How does an antibody hold a patch where greasy side chains and polar groups lie side by side? The target, a zinc-binding dehydrogenase from Streptomyces (possibly just one domain of it), offers a helical face of valine, alanine and isoleucine, bordered by glutamine, histidine and exposed loop backbone. Burying hydrocarbon is generally favorable, while burying a polar group costs it the water it bonds to.

The target sequence is: MKSGETVVMDGAAGGVGSVAVQIARHLGATVIGTASERNHEYLRSLGAEPVTYGEGFVERVRAVAKKGVDAAFDAAGKGSLSALV

The starting antibody Fv is: VH: QVQLVQSGAEVKKPGSSVKVSCKASGGSVSRNIISWVRQAPGQGLEWMGWIFSVIGETNYAQKFQGRVIITADESSNTAYMELNSLKSEDTAVYYCAKERLFIDELGGGDVELLPDIWGQGTMVTVSS VL: DIVLTQTPLSLPVSLGDQASISCRSSQSLLHSDGNTFLHWYLQKPGQSPKLLIYKVSNRASGVPDRFSGSGSGTDFTLKISRVEAEDLGVYFCSQVTQNLRTTFGAGTKLELK

The two are predicted to dock like this:
């Protein structure tokens, strides 16, 4: 992971996900985190841009990551990230 | 409560490699940051590197770049440290540790790590 | 790179003495958010290191209140108000760099006279 890269963190508001967000931000990445709406303010406090799960999430990610996504990580273990890369 | 149990002592010849294991219980190796620290006989602690498998990141001390490989295996819940091209100066006790993460209360501050829970250590002796 | 210099390297004591160990960093450890990530470990003979004090002055779980840490910037001190036999061993200070790399001081051996 390099400074200036854009990464997506699936399950970003969970215990593992929140740690991963914070490490990625510290390494200089721009982080887009998936979470339910109630956790969006929390994700912003960690320095991530939140998007909601579910139908249309690829479009929501692409709207935020206008220059594209360099990597995607699955902190929740659901395997839904391949559509973004 | 996380516990770390390391593989047994090894005697190696110069030029060979060693791979030390660190098995976790009460927590997941792949979901934590695992670091490796060594201590030569009668000497201080020397940090070697860490792995965070969730984001596929490793970080190595410059001294060990090119000789150390740190990996983790989720299925066995075990981290590994491999040190290649061994010399007598590599004789040491090798520790794995789980890192504790420090962040600002609201998540806006700097990120810090510290080795918190340590394995029992593995003596590696390099002699001809 | 940040160098941590511990003094003394050896500290002979009698049980019941007060002990004081210094750790000096080559650069200020004060972060812009006001945090200072300087930590102390104790390694008893034949054991792995154990966290004693984190973030200058916070005692780890189970650490007696006879241990206290203080300091700021570049100068840090660990004090033991009344040394007990279980306190003997080697004390290390540590910090983490901006690149999330740990450095340790060389250690201070607390030993009986």
């Amino acid at each position: 992971m390099k400074s200036g890269e854009t990464v997506v963190m699936d399950g970003a508001a969970g215990g593992v996900g929140s740690v991963a967000v914070q490490i990625a931000r510290h390494l200089g990445a721009t982080v887009i985190g998936t979470a339910s709406e109630r956790n969006h303010e929390y994700l912003r406090s960690l320095g991530a841009e939140p998007v909601t799960y579910g139908e249309g999430f690829v479009e929501r990610v692409r709207a935020v990551a206008k220059k594209g996504v360099d990597a995607a990580f699955d902190a929740a273990g659901k395997g839904s990230l391949s559509a973004l890369v | 409560q996380v516990q770390l149990v390391q593989s047994g002592a090894e005697v190696k010849k110069p030029g060979s490699s060693v791979k030390v294991s660190c098995k976790a219980s009460g927590g997941s190796v792949s979901r934590n940051i695992i670091s490796w620290v060594r201590q030569a006989p009668g000497q201080g602690l020397e940090w070697m590197g860490w792995i965070f498998s969730v984001i596929g990141e490793t970080n190595y001390a410059q001294k060990f770049q090119g000789r150390v490989i740190i990996t983790a295996d989720e299925s066995s819940n075990t981290a590994y440290m491999e040190l290649n091209s061994l010399k007598s100066e590599d004789t040491a006790v090798y520790y794995c540790a789980k890192e504790r993460l420090f962040i600002d209360e609201l998540g806006g501050g700097d990120v810090e790590l510290l080795p918190d829970i340590w394995g029992q250590g593995t003596m590696v002796t390099v002699s001809s | 790179d940040i160098v941590l210099t511990q003094t003394p390297l050896s500290l002979p004591v009698s049980l019941g003495d007060q002990a004081s160990i210094s750790c000096r960093s080559s650069q200020s450890l004060l972060h812009s958010d006001g945090n200072t990530f300087l930590h102390w470990y104790l390694q008893k003979p034949g054991q792995s290191p154990k966290l004693l004090i984190y973030k200058v002055s916070n005692r780890a779980s189970g650490v007696p209140d006879r241990f206290s840490g203080s300091g700021s910037g570049t100068d840090f001190t660990l004090k033991i108000s009344r040394v007990e036999a279980e306190d003997l061993g080697v004390y290390f200070c540590s910090q983490v760099t901006q690149n999330l790399r740990t450095t340790f001081g060389a250690g201070t051996k607390l030993e009986l006279k």

Nothing here is measured in a lab: structures and outcomes both come from computational prediction. Binder residues are marked HC (heavy chain) or LC (light chain), unmarked residues belong to the target, and numbering runs sequentially along each chain. Each variant is made from, and compared with, the best design so far, called the parent.

HC I103, in CDR-H3, rests against Q22. Is HC I103->D likely to harm binding?

No, it is predicted to help, and this variant becomes the parent. The aspartate makes no lasting contact, and HC V111 comes away from H26. The contacts do not explain the gain, though a charged side chain may be more comfortable than isoleucine at this polar edge.

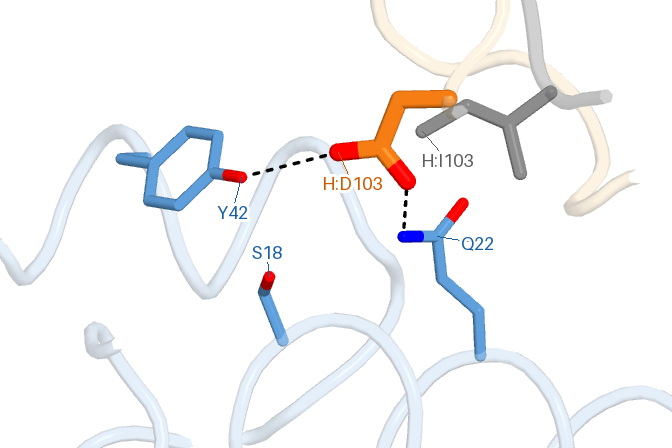
HC I103->D is shown with the old side chain in gray, the new one in orange, and target residues S18, Q22 and Y42 in blue. In every panel, a dashed line is a polar contact in that particular model; the description keeps to bonds found in a majority of the models.

In CDR-H2, HC W50 grazes I23 and HC F52 covers A20 and I23, while LC L100 in CDR-L3 lies against I23 and H26. Would HC W50->F/HC F52->Y/LC L100->V lose grip on the target?

Yes, its predicted grip loosens greatly, and it cannot be placed reliably on the target. Two side chains around I23 shrink and a third gains a hydroxyl, which plausibly spoils a hydrophobic enclosure. No single substitution can be blamed.

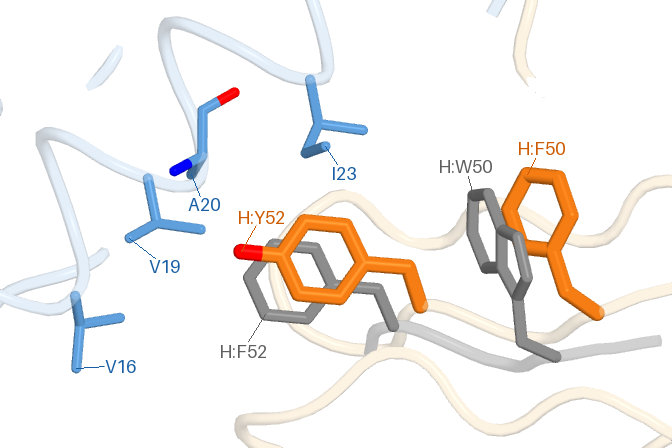
HC F52->Y and HC W50->F are shown with V16, V19, A20 and I23.

HC G107, in CDR-H3, has no persistent contact with the target. Where does HC G107->K land relative to the parent?

It is predicted to be on par, so the parent stays. Lysine finds no partner either, suggesting that its length and charge are accommodated in solvent.

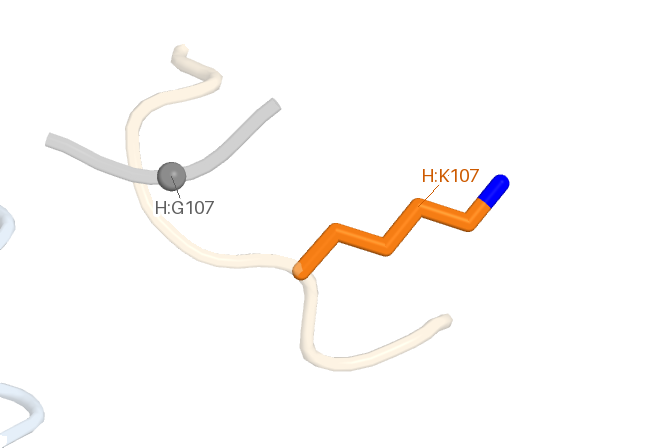
HC G107->K is shown with the old binder laid onto the new pose and no target residue near enough to draw.

LC Q98, in CDR-L3, only brushes H26 in the parent. Is LC Q98->T likely to be harmful?

No, the prediction is neutral, and the substitution is not kept. The shorter threonine has no stable contact, so that light touch probably contributes little.

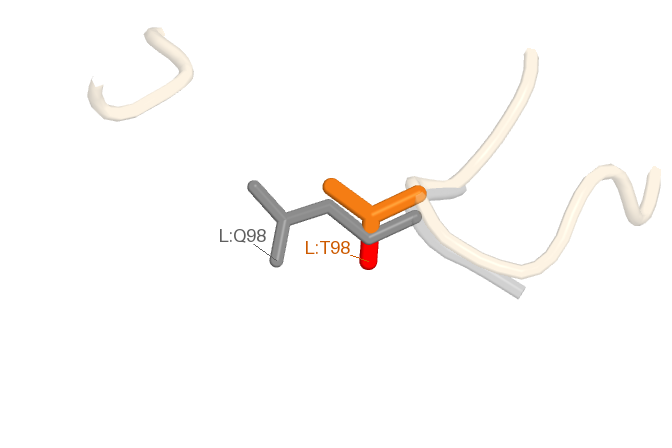
LC Q98->T is shown with the old binder superimposed on the new pose and no target residue within drawing range.

HC I33, in CDR-H1, presses against I23. If HC I33->T were made, would the binder lose grip?

Yes, the modelled grip weakens sharply, leaving no dependable bound arrangement. Threonine keeps the branched shape but is shorter and carries a hydroxyl. Since this is the only change, it suggests that I23 needs a nonpolar neighbor of sufficient reach here.

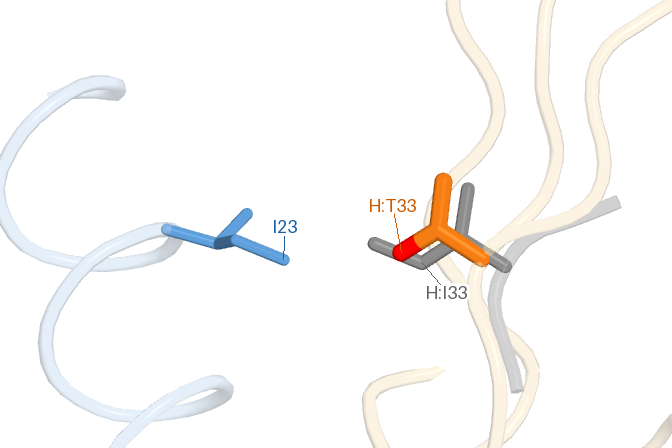
HC I33->T is shown beside I23.

HC D103 has no settled contact, HC D110 in CDR-H3 skims Q22, and LC Q98 skims H26. Where does HC D103->I/HC D110->T/LC Q98->K land?

It falls below the parent in the prediction. The restored isoleucine meets Q22 again, the threonine has no regular partner, and the lysine's backbone hydrogen bonds to H26. Added contacts evidently need not improve a design. Undoing the earlier gain at HC 103 is the simplest explanation, although the other substitutions may contribute.

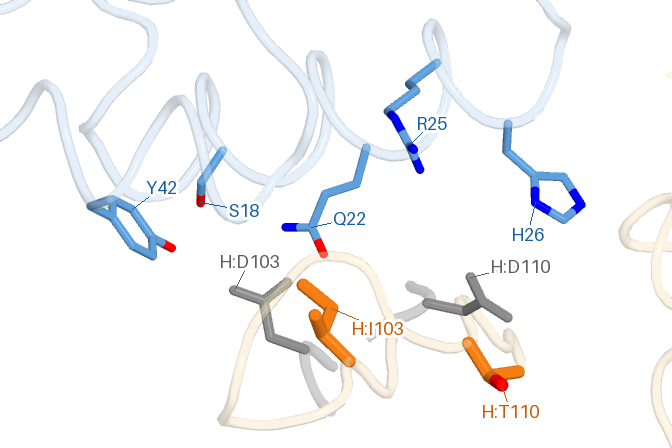
HC D103->I and HC D110->T are shown with S18, Q22, R25, H26 and Y42.

HC R31, in CDR-H1, lies along V16 and hydrogen bonds to the backbone of A75. HC F52 covers A20 and I23, and HC D110 just reaches Q22. Is HC R31->K/HC F52->D/HC D110->L likely to harm binding?

Yes, the predicted harm is severe, and no trustworthy complex emerges. A carboxylate in place of a phenyl ring would be costly to bury against alanine and isoleucine, making HC F52->D a natural suspect, but this variant does not isolate it.

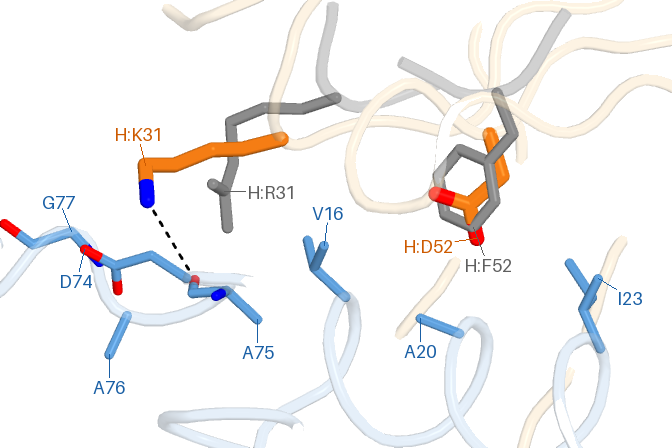
HC R31->K and HC F52->D are shown with V16, A20, I23 and the stretch from D74 to G77.

HC F52 sits on A20 and I23, while HC G109 and HC D110 in CDR-H3 lightly touch Q22. Would HC F52->Y/HC G109->P/HC D110->E lose grip?

Yes, its computed grip loosens. Tyrosine still covers A20 and I23, the proline backbone hydrogen bonds to Q22, and glutamate grazes Q22. Elsewhere, A75 loses both its hydrogen bond from HC R31 and its contact with HC V54. The extra hydroxyl or the stiffer loop may shift the binder away from A75. Because tyrosine can be seated here, it probably does not alone explain the collapse of the earlier variant containing it.

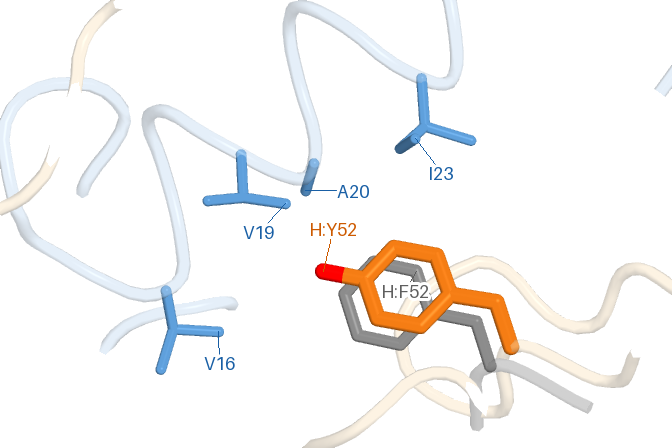
HC F52->Y is shown with V16, V19, A20 and I23.

HC I55, in CDR-H2, nestles among M1, M9, A20, I23 and F73. HC L113 in CDR-H3 brushes I23, and LC L100 contacts I23 and H26. Where does HC I55->N/HC L113->I/LC L100->T land?

It is predicted to land far below the parent, with its position on the target uncertain. Asparagine brings an amide to a hydrophobic pocket, and threonine offers I23 less hydrocarbon than leucine does. Either could be damaging, and their effects cannot be separated from the reshaping at HC 113.

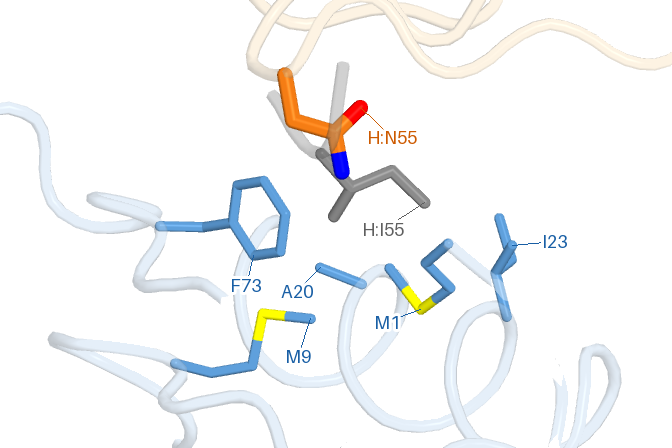
HC I55->N is shown with M1, M9, A20, I23 and F73, the variant laid onto the parent's pose.

HC R31 and HC V54, the latter in CDR-H2, both engage V16 and A75, while LC Q98 grazes H26. Is HC R31->G/HC V54->I/LC Q98->L likely to be harmful?

Yes, it is expected to be very harmful, and no reliable binding geometry is found. Glycine removes the whole arginine side chain, and isoleucine may crowd the same corner of the site. Both are plausible causes, though neither is tested alone.

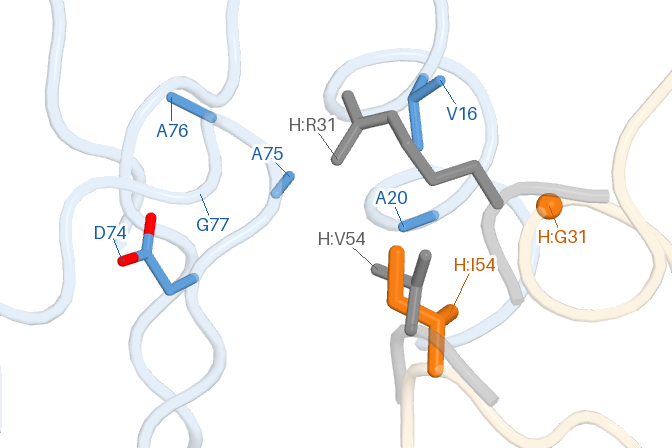
HC V54->I and HC R31->G are shown with V16, A20 and D74 through G77.

HC D110 makes only glancing contact with Q22. If HC D110->Y were made, would the grip loosen?

No, the predicted grip stays about the same, and the parent is retained. Tyrosine also merely skims Q22. Its neighbor HC V111 gains contact with V19 and a backbone hydrogen bond to Q22, with no evident net benefit. The position seems tolerant, perhaps because its side chain is mostly exposed.

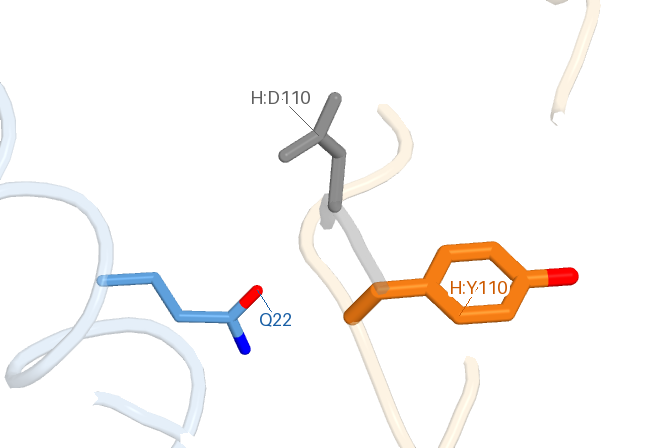
HC D110->Y is shown with Q22, the old binder overlaid on the new pose.

HC R31 leans on V16 and bonds to the A75 backbone. Where does HC R31->K land on its own?

Its predicted place is below the parent. Lysine keeps the positive charge but scarcely reaches V16 and loses the hydrogen bond. Arginine's longer reach and flat, hydrogen-donating guanidinium group therefore seem to matter. The loss is smaller than in the triple variant containing this substitution, implying that its companions there add damage.

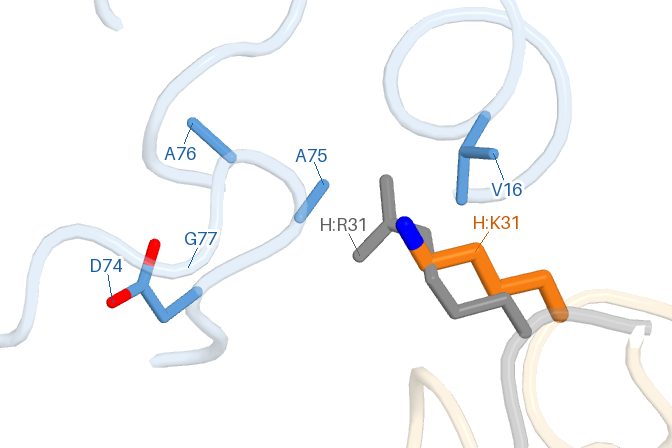
HC R31->K is shown with V16, D74, A75, A76 and G77.

HC V111, in CDR-H3, rests on Q22. Is HC V111->I likely to harm binding?

No, it is predicted to be neutral and is not carried forward. Isoleucine keeps Q22 and also reaches I23. There appears to be room for another carbon, but little reward for it.

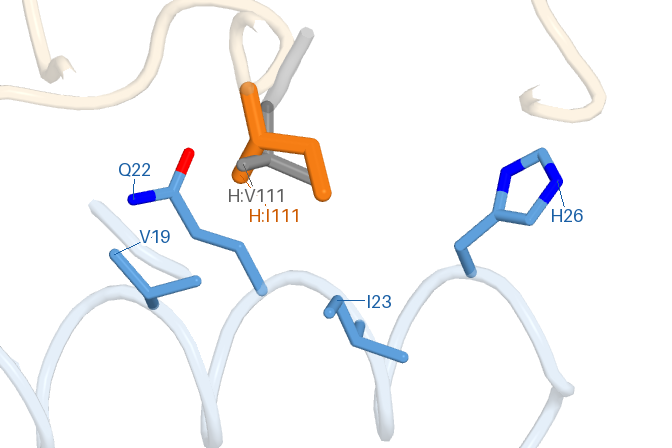
HC V111->I is shown with V19, Q22, I23 and H26.

In CDR-H3, HC G108 brushes S45 and HC D110 brushes Q22, while LC L100 lies against I23 and H26. Would HC G108->P/HC D110->T/LC L100->W lose grip?

No, its predicted grip tightens, and all three substitutions pass into the new parent. Tryptophan spans Q22, I23 and H26, proline lightly touches Y42, and threonine has no lasting contact. The backbone of HC G109 now hydrogen bonds to Y42, and HC V111 replaces HC L101 against V19. The broad indole may cover the helix better while proline steadies the loop, but the credit belongs to the combination.

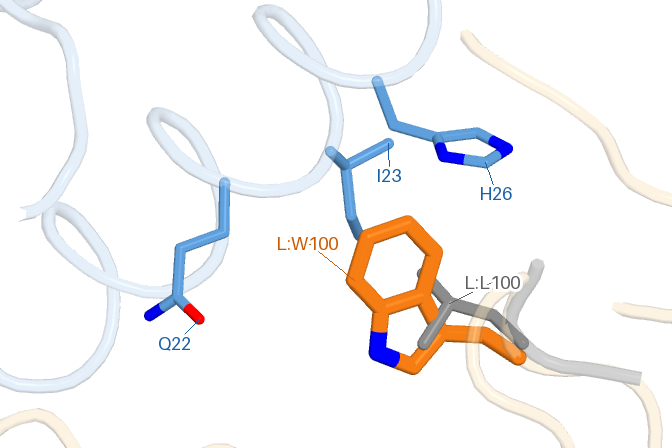
LC L100->W is shown with Q22, I23 and H26, the old binder laid onto the new pose.

HC G109 now holds Y42 through a backbone hydrogen bond. Where does HC G109->Q land relative to this parent?

It is predicted to land above it, and the substitution is kept. The hydrogen bond gives way to glutamine lying against Y42. Covering that aromatic residue with a side chain, which glycine cannot do, may be worth more than the bond it replaces.

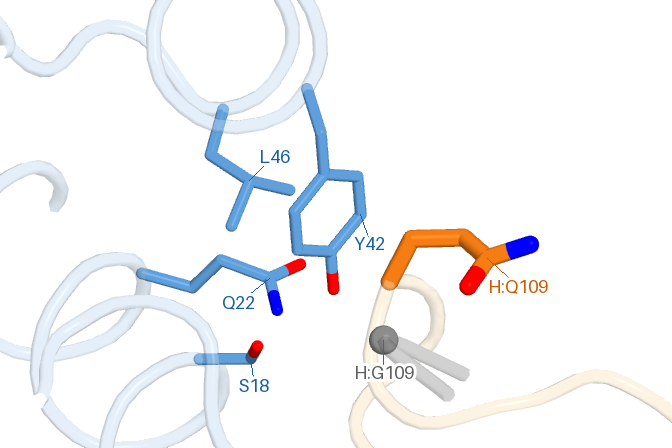
HC G109->Q is shown with S18, Q22, Y42 and L46.

The best design overall carries HC I103->D/HC G108->P/HC G109->Q/HC D110->T/LC L100->W. It is predicted to be far better than the start, and its interface is modelled with confidence.

Its sequence is: VH: QVQLVQSGAEVKKPGSSVKVSCKASGGSVSRNIISWVRQAPGQGLEWMGWIFSVIGETNYAQKFQGRVIITADESSNTAYMELNSLKSEDTAVYYCAKERLFDDELGPQTVELLPDIWGQGTMVTVSS VL: DIVLTQTPLSLPVSLGDQASISCRSSQSLLHSDGNTFLHWYLQKPGQSPKLLIYKVSNRASGVPDRFSGSGSGTDFTLKISRVEAEDLGVYFCSQVTQNWRTTFGAGTKLELK

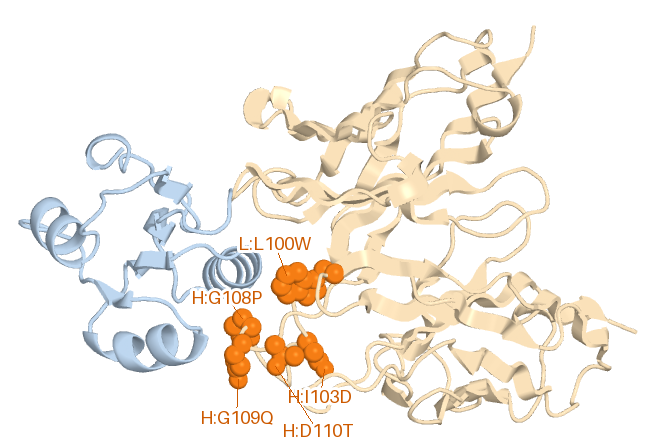
The whole final complex is shown with the target in pale blue, the binder in pale orange, and side chains that differ from the start as orange spheres.

The predictions favor a binder that covers V16, V19, A20 and I23 with nonpolar side chains. That means phenylalanine at HC 52, isoleucine at HC 55 reaching toward M1, M9 and F73, and isoleucine at HC 33, whose replacement is costly even though it is not among the final design's main contacts. A large hydrophobic residue at LC 100, tryptophan in the best combination, extends the cover to H26. Hydrogen bonds to the target's backbone flank this core, from HC R31 to A75 and from HC E57 to M1, and HC V54 also contacts A75.

At the rim, the predictions favor aspartate over isoleucine at HC 103 and glutamine at HC 109 against Y42. The neighboring HC P108 ends up against G15 and S18, with its backbone bonded to Q22. The single substitutions tried at HC 107, HC 110, HC 111 and LC 98 make little difference. The changes to avoid are smaller or more polar side chains around A20 and I23, and the loss of arginine at HC 31, even to a residue of the same charge.